Fitting a minibinder to an aminoglycoside acetyltransferase

A surface that mixes acidic loops with oily and aromatic side chains poses an awkward chemical problem. A binder has to cover the greasy parts without stranding nearby charges away from water. Here that surface belongs to an aminoglycoside 6'-N-acetyltransferase from Companilactobacillus, and the binder is an 88-residue miniprotein that meets it with a helix, helped by neighboring strands and loops.

Target sequence: MPKMAEALLVIDMQKALQYSYNFNDLINNINHRIDEYRQANLPIIFIQHHDQDLERDSDLWQLSDKLDRKDDDRIVEKTHPNAFYKTDLEKVLKDNGIKTIEICGAQTEYCCNATIIMAHGLGYKIIMEHDMTTTFDNNYMIAENTISFFENIWDQKYVTFQ

Starting binder: EIKVKTNNGRYVEATIITEDEDGDIEIEIRYKTSKGKEIFATLEYKDGKLSIVSVKDENGSPVDLSFRAELILRYIGQRAIEEYLKEK

Predicted complex (target, then binder):
């Protein structure tokens, strides 16, 4: 049974990303983890991105309907890849005494990476399970390779994998 | 032309440009950015995968997209391909 952090951060599982690599399988795995955090009465924080290209309140901006989100779950909105930048995220974490977080979501090389690096720099301990992020194929490598590449960068330097 | 519903309920049109003997499909999306700039994105559907081939402004000059704008184009392209193949 994977160890839980003090909070689960679910990054940008929004409708705009529905065609990313293994999105439906990832949602199922994230929902399973959400259920574990709920049973332990530990907080789940959803991060939701908007900008001029992914407008707030647009259809594609919405969190995926398949995500096991409840109305009283905390949502932190962001406008940059780094979920701490110009957001309430650190205030939410500090107000609840959270020093260890678990991260999952999308996109591996953008918002997940930026948030992981910043959280580590701010002194948070980060845990993750493998294959709990996703992205698209890009001009350099298929999505699967990007996920593996970034997990290798994170492992034992920024993140404790389990 | 295939109409795809996007942000704020607006429709964006995708045009099938070519379909070759191997079944590879090229589509063009005429998309207006949040700043009002028109761009013309060419996408290719091959072996069940969609890729962005080029993005140009109205003068034919290349345009660099933010990764979020790229997400919107990928969504539009995927929806257009699905509708096109459904109608065949």
């Amino acid at each position: 049974m994977p160890k839980m952090a003090e909070a689960l951060l679910v990054i940008d599982m929004q409708k705009a990303l529905q065609y990313s690599y293994n999105f439906n399988d990832l949602i199922n795995n994230i929902n399973h983890r959400i259920d574990e955090y709920r049973q332990a009465n530990l907080p789940i924080i959803f991060i939701q991105h908007h900008d001029q290209d992914l407008e707030r309140d647009s259809d594609l901006w919405q969190l995926s309907d398949k995500l096991d989100r409840k109305d009283d779950d905390r949502i932190v909105e962001k406008t940059h890849p780094n979920a701490f930048y110009k957001t309430d995220l650190e205030k939410v974490l500090k107000d609840n005494g959270i020093k260890t977080i678990e991260i999952c979501g999308a996109q591996t090389e953008y918002c997940c990476n930026a948030t992981i690096i910043m959280a580590h720099g701010l002194g948070y301990k980060i845990i993750m399970e493998h294959d709990m992020t996703t992205t698209f194929d890009n001009n350099y490598m298929i999505a699967e390779n990007t996920i593996s590449f970034f997990e290798n960068i994170w492992d034992q330097k920024y993140v404790t994998f389990q | 032309e295939i109409k795809v519903k996007t942000n704020n309920g607006r429709y964006v049109e995708a045009t099938i440009i070519t379909e070759d003997e191997d079944g590879d499909i090229e589509i063009e999306i005429r998309y207006k950015t949040s700043k009002g700039k028109e761009i013309f994105a060419t996408l290719e559907y091959k072996d069940g995968k969609l890729s962005i081939v080029s993005v140009k402004d109205e003068n034919g000059s290349p345009v660099d997209l933010s990764f979020r704008a790229e997400l919107i184009l990928r969504y539009i392209g995927q929806r257009a391909i699905e509708e096109y193949l459904k109608e065949k």

All structures and outcomes here are computed predictions, not measurements. Each mutant is built on the running best, initially the starting binder. Mutated residues always belong to the binder, and the partners they touch belong to the target.

The first mutant is N8K+K49E+R79M. The binder's Asn8 hydrogen-bonds to target Glu55, Lys49 forms a salt bridge with Asp137, and Arg79 grazes Tyr19. The trio likely makes a far looser binder, and the model cannot place it reliably. Putting an acid opposite Asp137 is a plausible cause, but the three mutations cannot be separated.

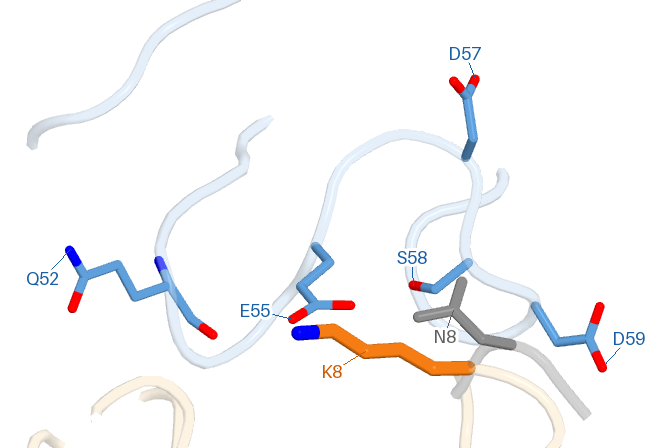
N8K, overlaid on the earlier design's pose near target Glu55 and Ser58, with the old side chain gray, the new one orange and target residues blue. Dashes in these pictures mark polar contacts in a single prediction; a bond that most other predictions lack is treated as absent in the text.

R68I replaces a helix arginine that pairs with target Asp12, hydrogen-bonds to His49 and lies against Asp51 and Leu54, close to the positive Lys78. It shifts predicted binding favorably and joins the running best. Ile68 nestles against His49, Asp51, Asp53 and Leu54, while binder Lys49 gains a salt bridge to Glu144 and binder Glu82 a hydrogen bond to Tyr19. Arginine's salt bridge may not have repaid the cost of confining a long, charged side chain near another positive charge.

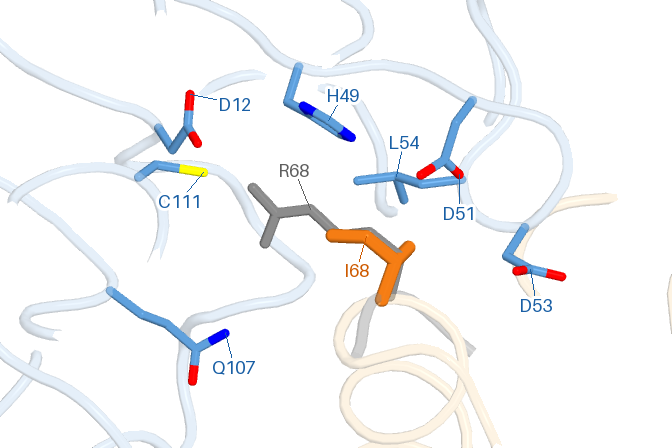
R68I among target Asp12, His49, Asp51, Asp53 and Leu54.

I68Y+Y75V+R79Y changes that isoleucine along with two more helix residues: Tyr75, which rests on target Gln18, Tyr19 and Leu60, and Arg79, which leans on Tyr19. Predicted binding comes out weaker than for the running best. Tyr68 loses both aspartates, Val75 trades Gln18 for Ala16, and Tyr79 hydrogen-bonds to Gln18. Crowding at 68 or the missing ring at 75 could be responsible.

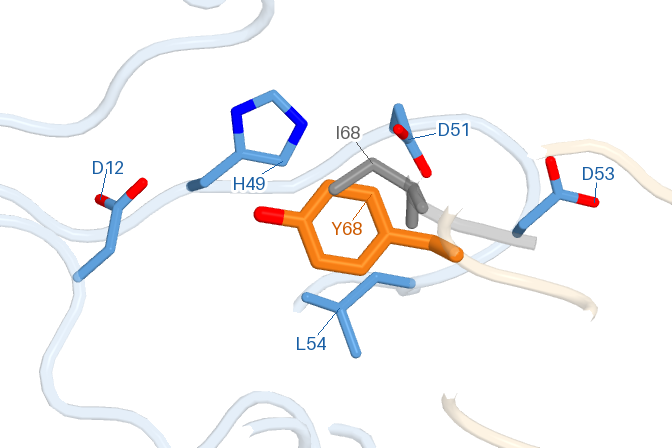
I68Y beside target His49, Asp51, Asp53 and Leu54.

L71R alters a helix leucine that sits against target Leu17 and Phe136. Grafting it onto the running best greatly loosens the predicted grip. Arg71 keeps Leu17 and hydrogen-bonds to Gln107, but loses Phe136. One hydrogen bond is probably poor compensation for pushing a bulky charge into an oily patch.

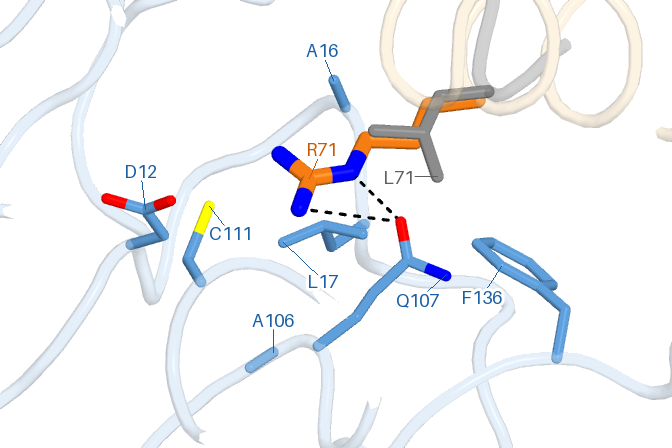
L71R with target Leu17, Gln107 and Phe136.

F67N+I68D+L71I reworks the same stretch of helix. Phe67 touches target Pro81, Tyr110 and Cys111, Ile68 sits by His49 and the acidic loop, and Leu71 covers Leu17 and Phe136. The result is likely neither tighter nor looser, so the running best stays. Asn67 hydrogen-bonds to Gln107, Asp68 does so to His49 while sitting near the like-charged Asp51, and Ile71 adds Ala16. Gains and losses may be cancelling.

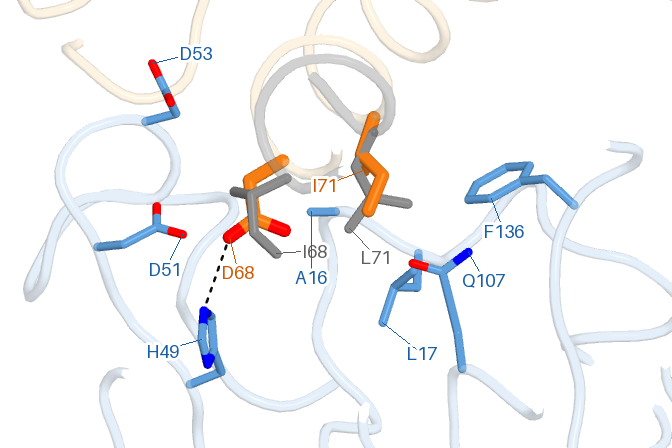
I68D and L71I near target Ala16, Leu17, His49, Asp51 and Phe136.

E82M swaps a helix glutamate that both touches and hydrogen-bonds to target Tyr19. Placed in the running best, it shifts modelled binding unfavorably. Methionine still touches the tyrosine but loses the hydrogen bond, which suggests that the polar contact is useful.

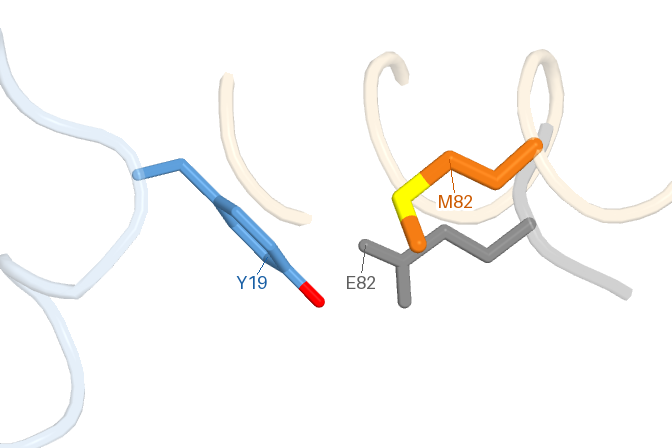
E82M next to target Tyr19.

F67M changes only the phenylalanine lying across target Pro81, Tyr110 and Cys111. Binding is predicted to come out weaker. Met67 retains just Tyr110, and its flexible chain may be harder to hold in place than a ring.

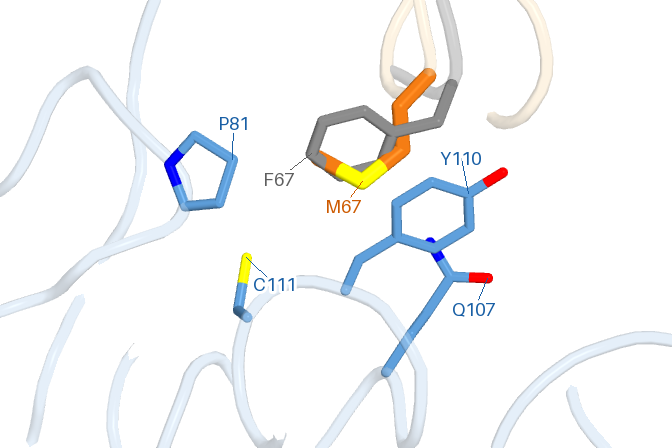
F67M with target Pro81, Tyr110 and Cys111.

K49R concerns the binder's strand lysine, which bridges target Asp137 and Glu144. It improves the predicted grip and is carried forward. Arg49 keeps both salt bridges and also lies against Ile142. Its broad, flat guanidinium group probably spans the two acids more comfortably while offering extra surface for contact.

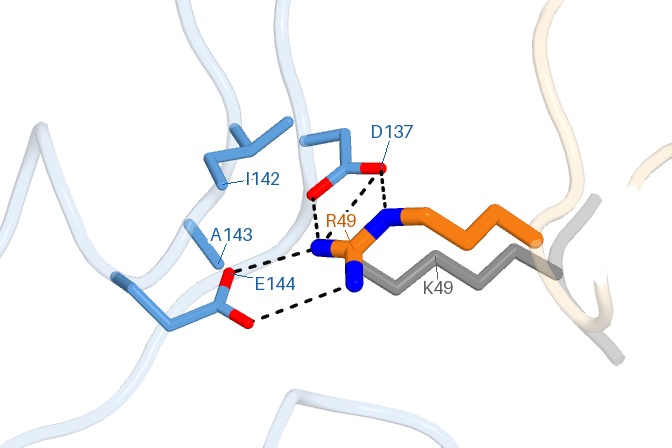
K49R with target Asp137, Ile142 and Glu144.

R49Y+F67H+Q78N changes that arginine, the phenylalanine over target Pro81, Tyr110 and Cys111, and a helix glutamine touching Tyr19. Together they likely make a looser binder. Tyr49 hydrogen-bonds to the Asp137 backbone but forfeits both salt bridges. His67 keeps Tyr110 and bonds to Gln107, while Asn78 stays on Tyr19. The lost positive charge is a reasonable suspect, though it is not tested alone.

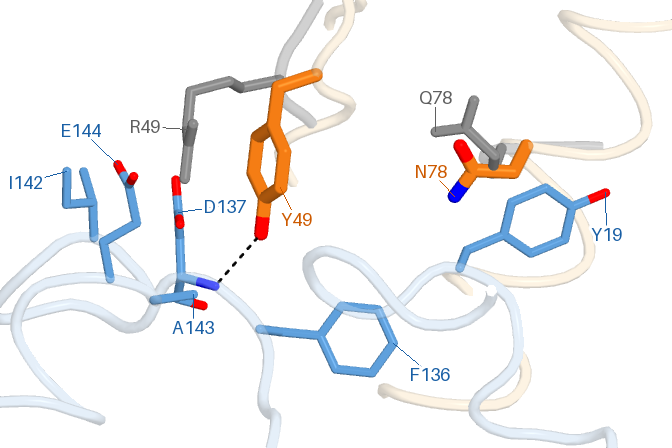
R49Y and Q78N with target Tyr19, Asp137 and Glu144.

I68W puts the largest side chain where isoleucine meets target His49, Asp51, Asp53 and Leu54. The predicted shift in binding is unfavorable. Trp68 reaches Leu17 and hydrogen-bonds to His49, but lets go of Asp53. Extra contacts need not mean a better fit, and the ring may simply be too bulky here.

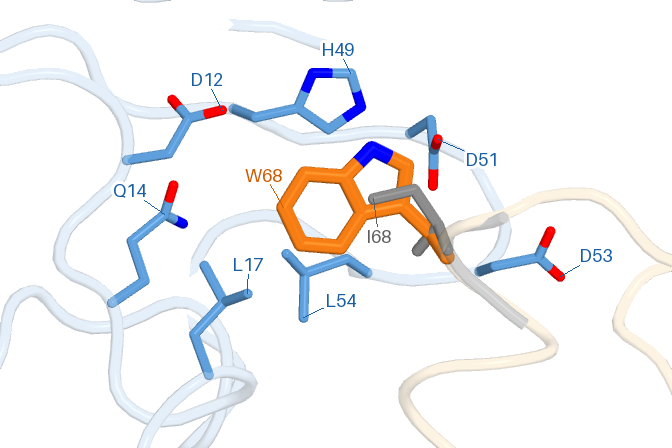
I68W among target Leu17, His49, Asp51, Asp53 and Leu54.

L71V shortens the leucine, which now touches target Ala16, Leu17 and Phe136. Modelled binding comes out stronger, and this becomes the running best. Val71 keeps Ala16 and Phe136 and gains no partner, so contacts alone do not explain the result. Perhaps a smaller nonpolar side chain lets the helix settle more easily.

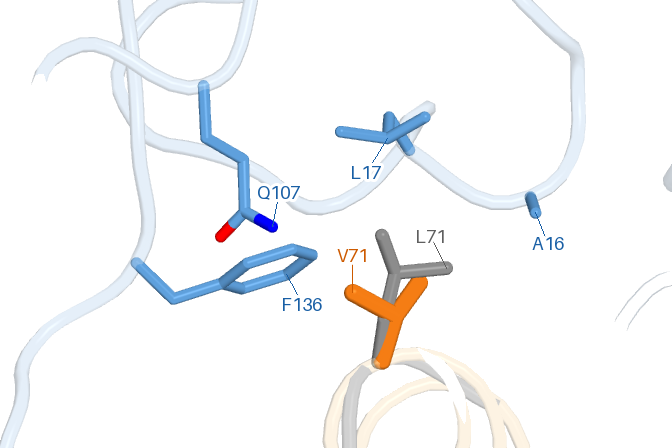
L71V with target Ala16, Leu17 and Phe136.

L50I alters a strand residue with no consistent target contact. Grafting it in leaves the predicted grip unchanged, and it is not kept. Ile50 also stays clear of the target, although neighboring binder Arg49 slips off Ile142.

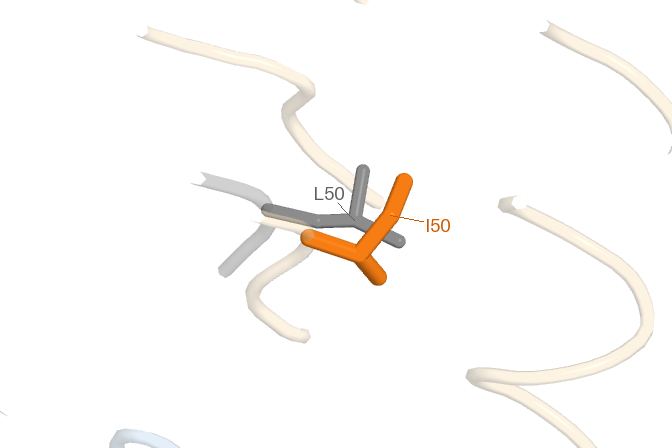
L50I, with no target residue near enough to draw.

F67L tries another replacement for the ring on target Pro81, Tyr110 and Cys111. It likely makes the binder neither tighter nor looser, so phenylalanine stays. Leu67 touches only Tyr110, just as methionine did, so the lost contacts cannot by themselves explain methionine's setback. Leucine's more compact shape may matter, as may the mutations adopted in between.

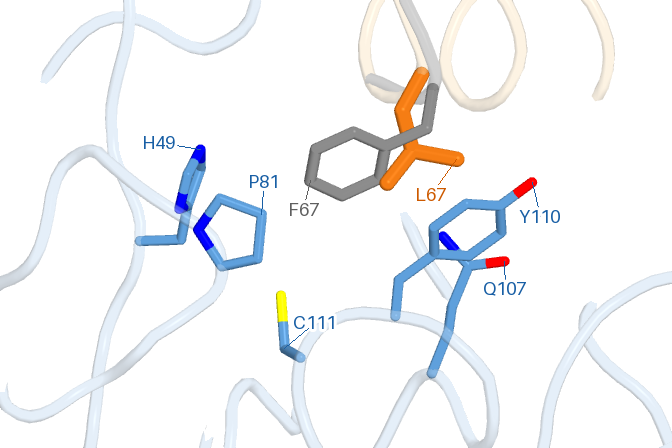
F67L with target Pro81, Tyr110 and Cys111.

T6M changes a strand threonine that has no lasting partner on the target. It leaves predicted binding where it was and is set aside. Met6 only brushes Leu60, probably too lightly to matter.

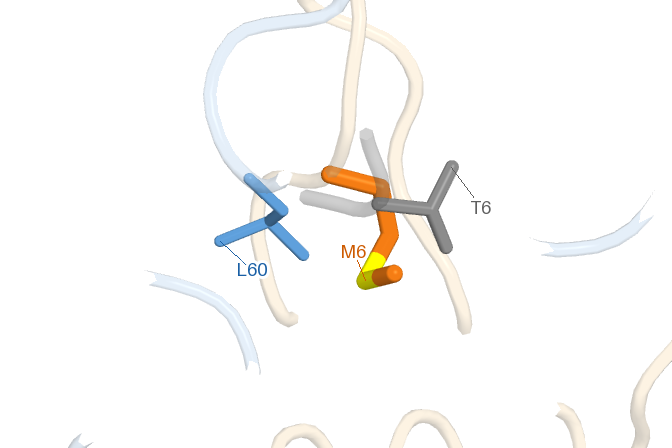
T6M near target Leu60.

S34A+A69I+R74F spans a loop and the helix. Binder Ser34 touches target Gln52 and hydrogen-bonds to Asp53, Ala69 touches Asp53, and Arg74 lies on Phe136 while bonding to the Asp137 backbone. Predicted binding comes out stronger, and all three are kept. Ala34 holds Asp53 through its backbone, Ile69 rests on Asp53, and Phe74 stays on Phe136. Elsewhere, binder Asn7, Asn8 and Tyr31 gain hydrogen bonds to Ser58, Glu55 and Asp53 respectively, while binder Ser66 loses its bond to Asp53. Added nonpolar contact and a better-seated loop may both help, but no single mutation can take the credit.

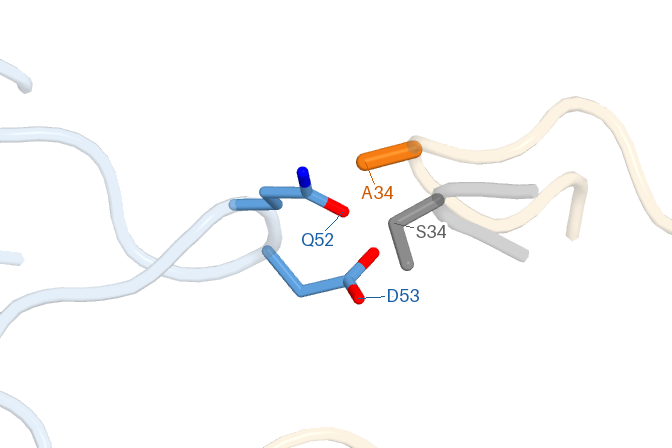
S34A beside target Gln52 and Asp53.

S51V replaces a strand serine that makes no regular target contact. The modelled grip is unchanged, so serine remains. Val51 touches Asn138, and the backbone of binder Ile52 hydrogen-bonds to Asn139, but these peripheral additions seem to be worth little.

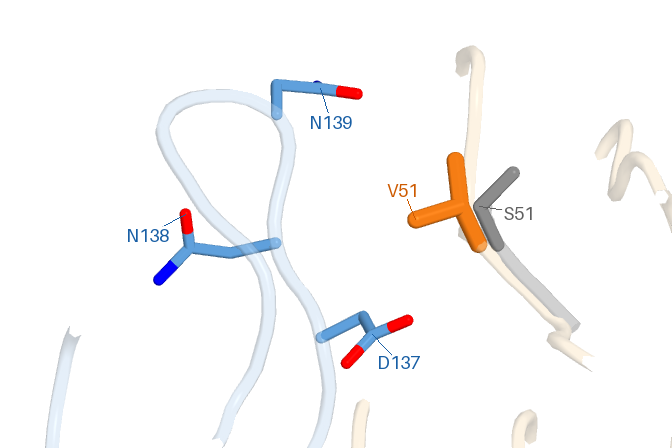
S51V near target Asp137, Asn138 and Asn139.

T33S trims a strand threonine that skims target Asp53. The mutant is likely neither tighter nor looser and is not adopted. Ser33 skims the same residue, suggesting that the methyl group contributes little.

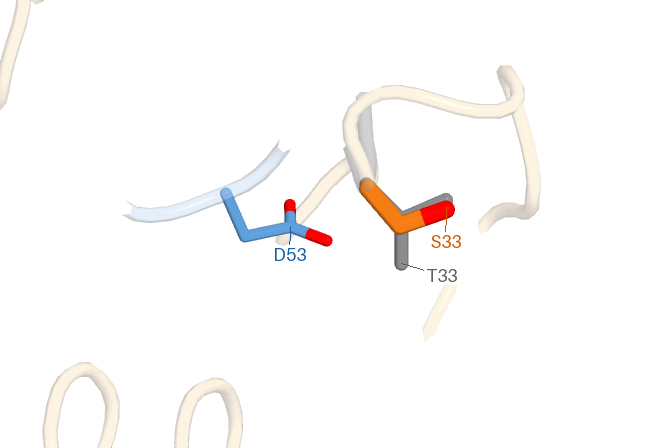
T33S near target Asp53.

I16V shortens a strand isoleucine with no persistent target contact. It leaves expected binding where it was, and the running best stands. Val16 is likewise away from the interface. As in the previous mutant, binder Asn7 picks up a hydrogen bond to the Asp53 backbone without evident benefit.

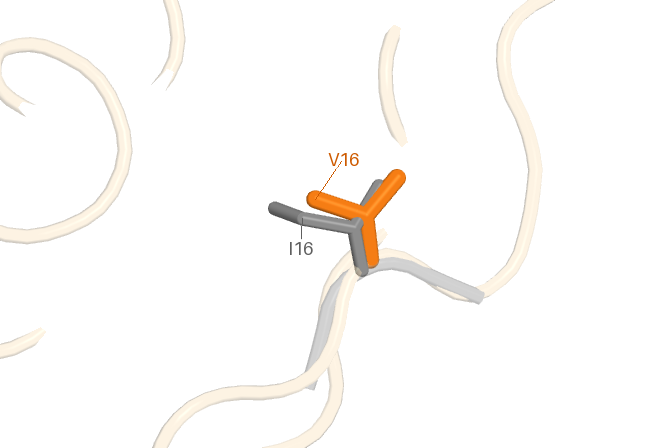
I16V, with no target residue close enough to show.

The best design overall carries S34A+K49R+R68I+A69I+L71V+R74F. It is predicted to bind far better than the starting binder, with a confidently modelled interface.

Final binder: EIKVKTNNGRYVEATIITEDEDGDIEIEIRYKTAKGKEIFATLEYKDGRLSIVSVKDENGSPVDLSFIIEVILFYIGQRAIEEYLKEK

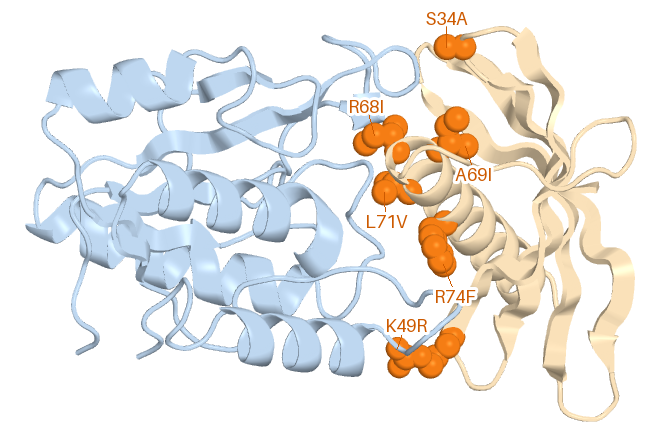
The final complex, with the target pale blue, the binder pale orange and side chains that differ from the start shown as orange spheres.

The predictions favor a largely nonpolar helix face with modestly sized side chains at its center. Binder position 68, against target His49 and Leu54, does better with isoleucine than with arginine or tryptophan, although aspartate is tolerated in one combination. Position 71, by target Ala16, Leu17 and Phe136, favors a small hydrophobe such as valine. Position 67 takes phenylalanine or leucine against target Tyr110, while methionine fares worse. Binder Ala34, Ile69 and Phe74 are supported as a group, and Tyr75 covers target Gln18, Tyr19 and Leu60, though it is never tested alone.

Around that core, the predictions favor arginine at binder position 49, between target Asp137 and Glu144. They also prefer glutamate to methionine at 82, although its hydrogen bond to target Tyr19 is not among the final design's contacts. The things to avoid are arginine at 68 or 71, bulky rings at 68 and, less certainly, losing the positive charge at 49. Small changes at the fringe make little predicted difference.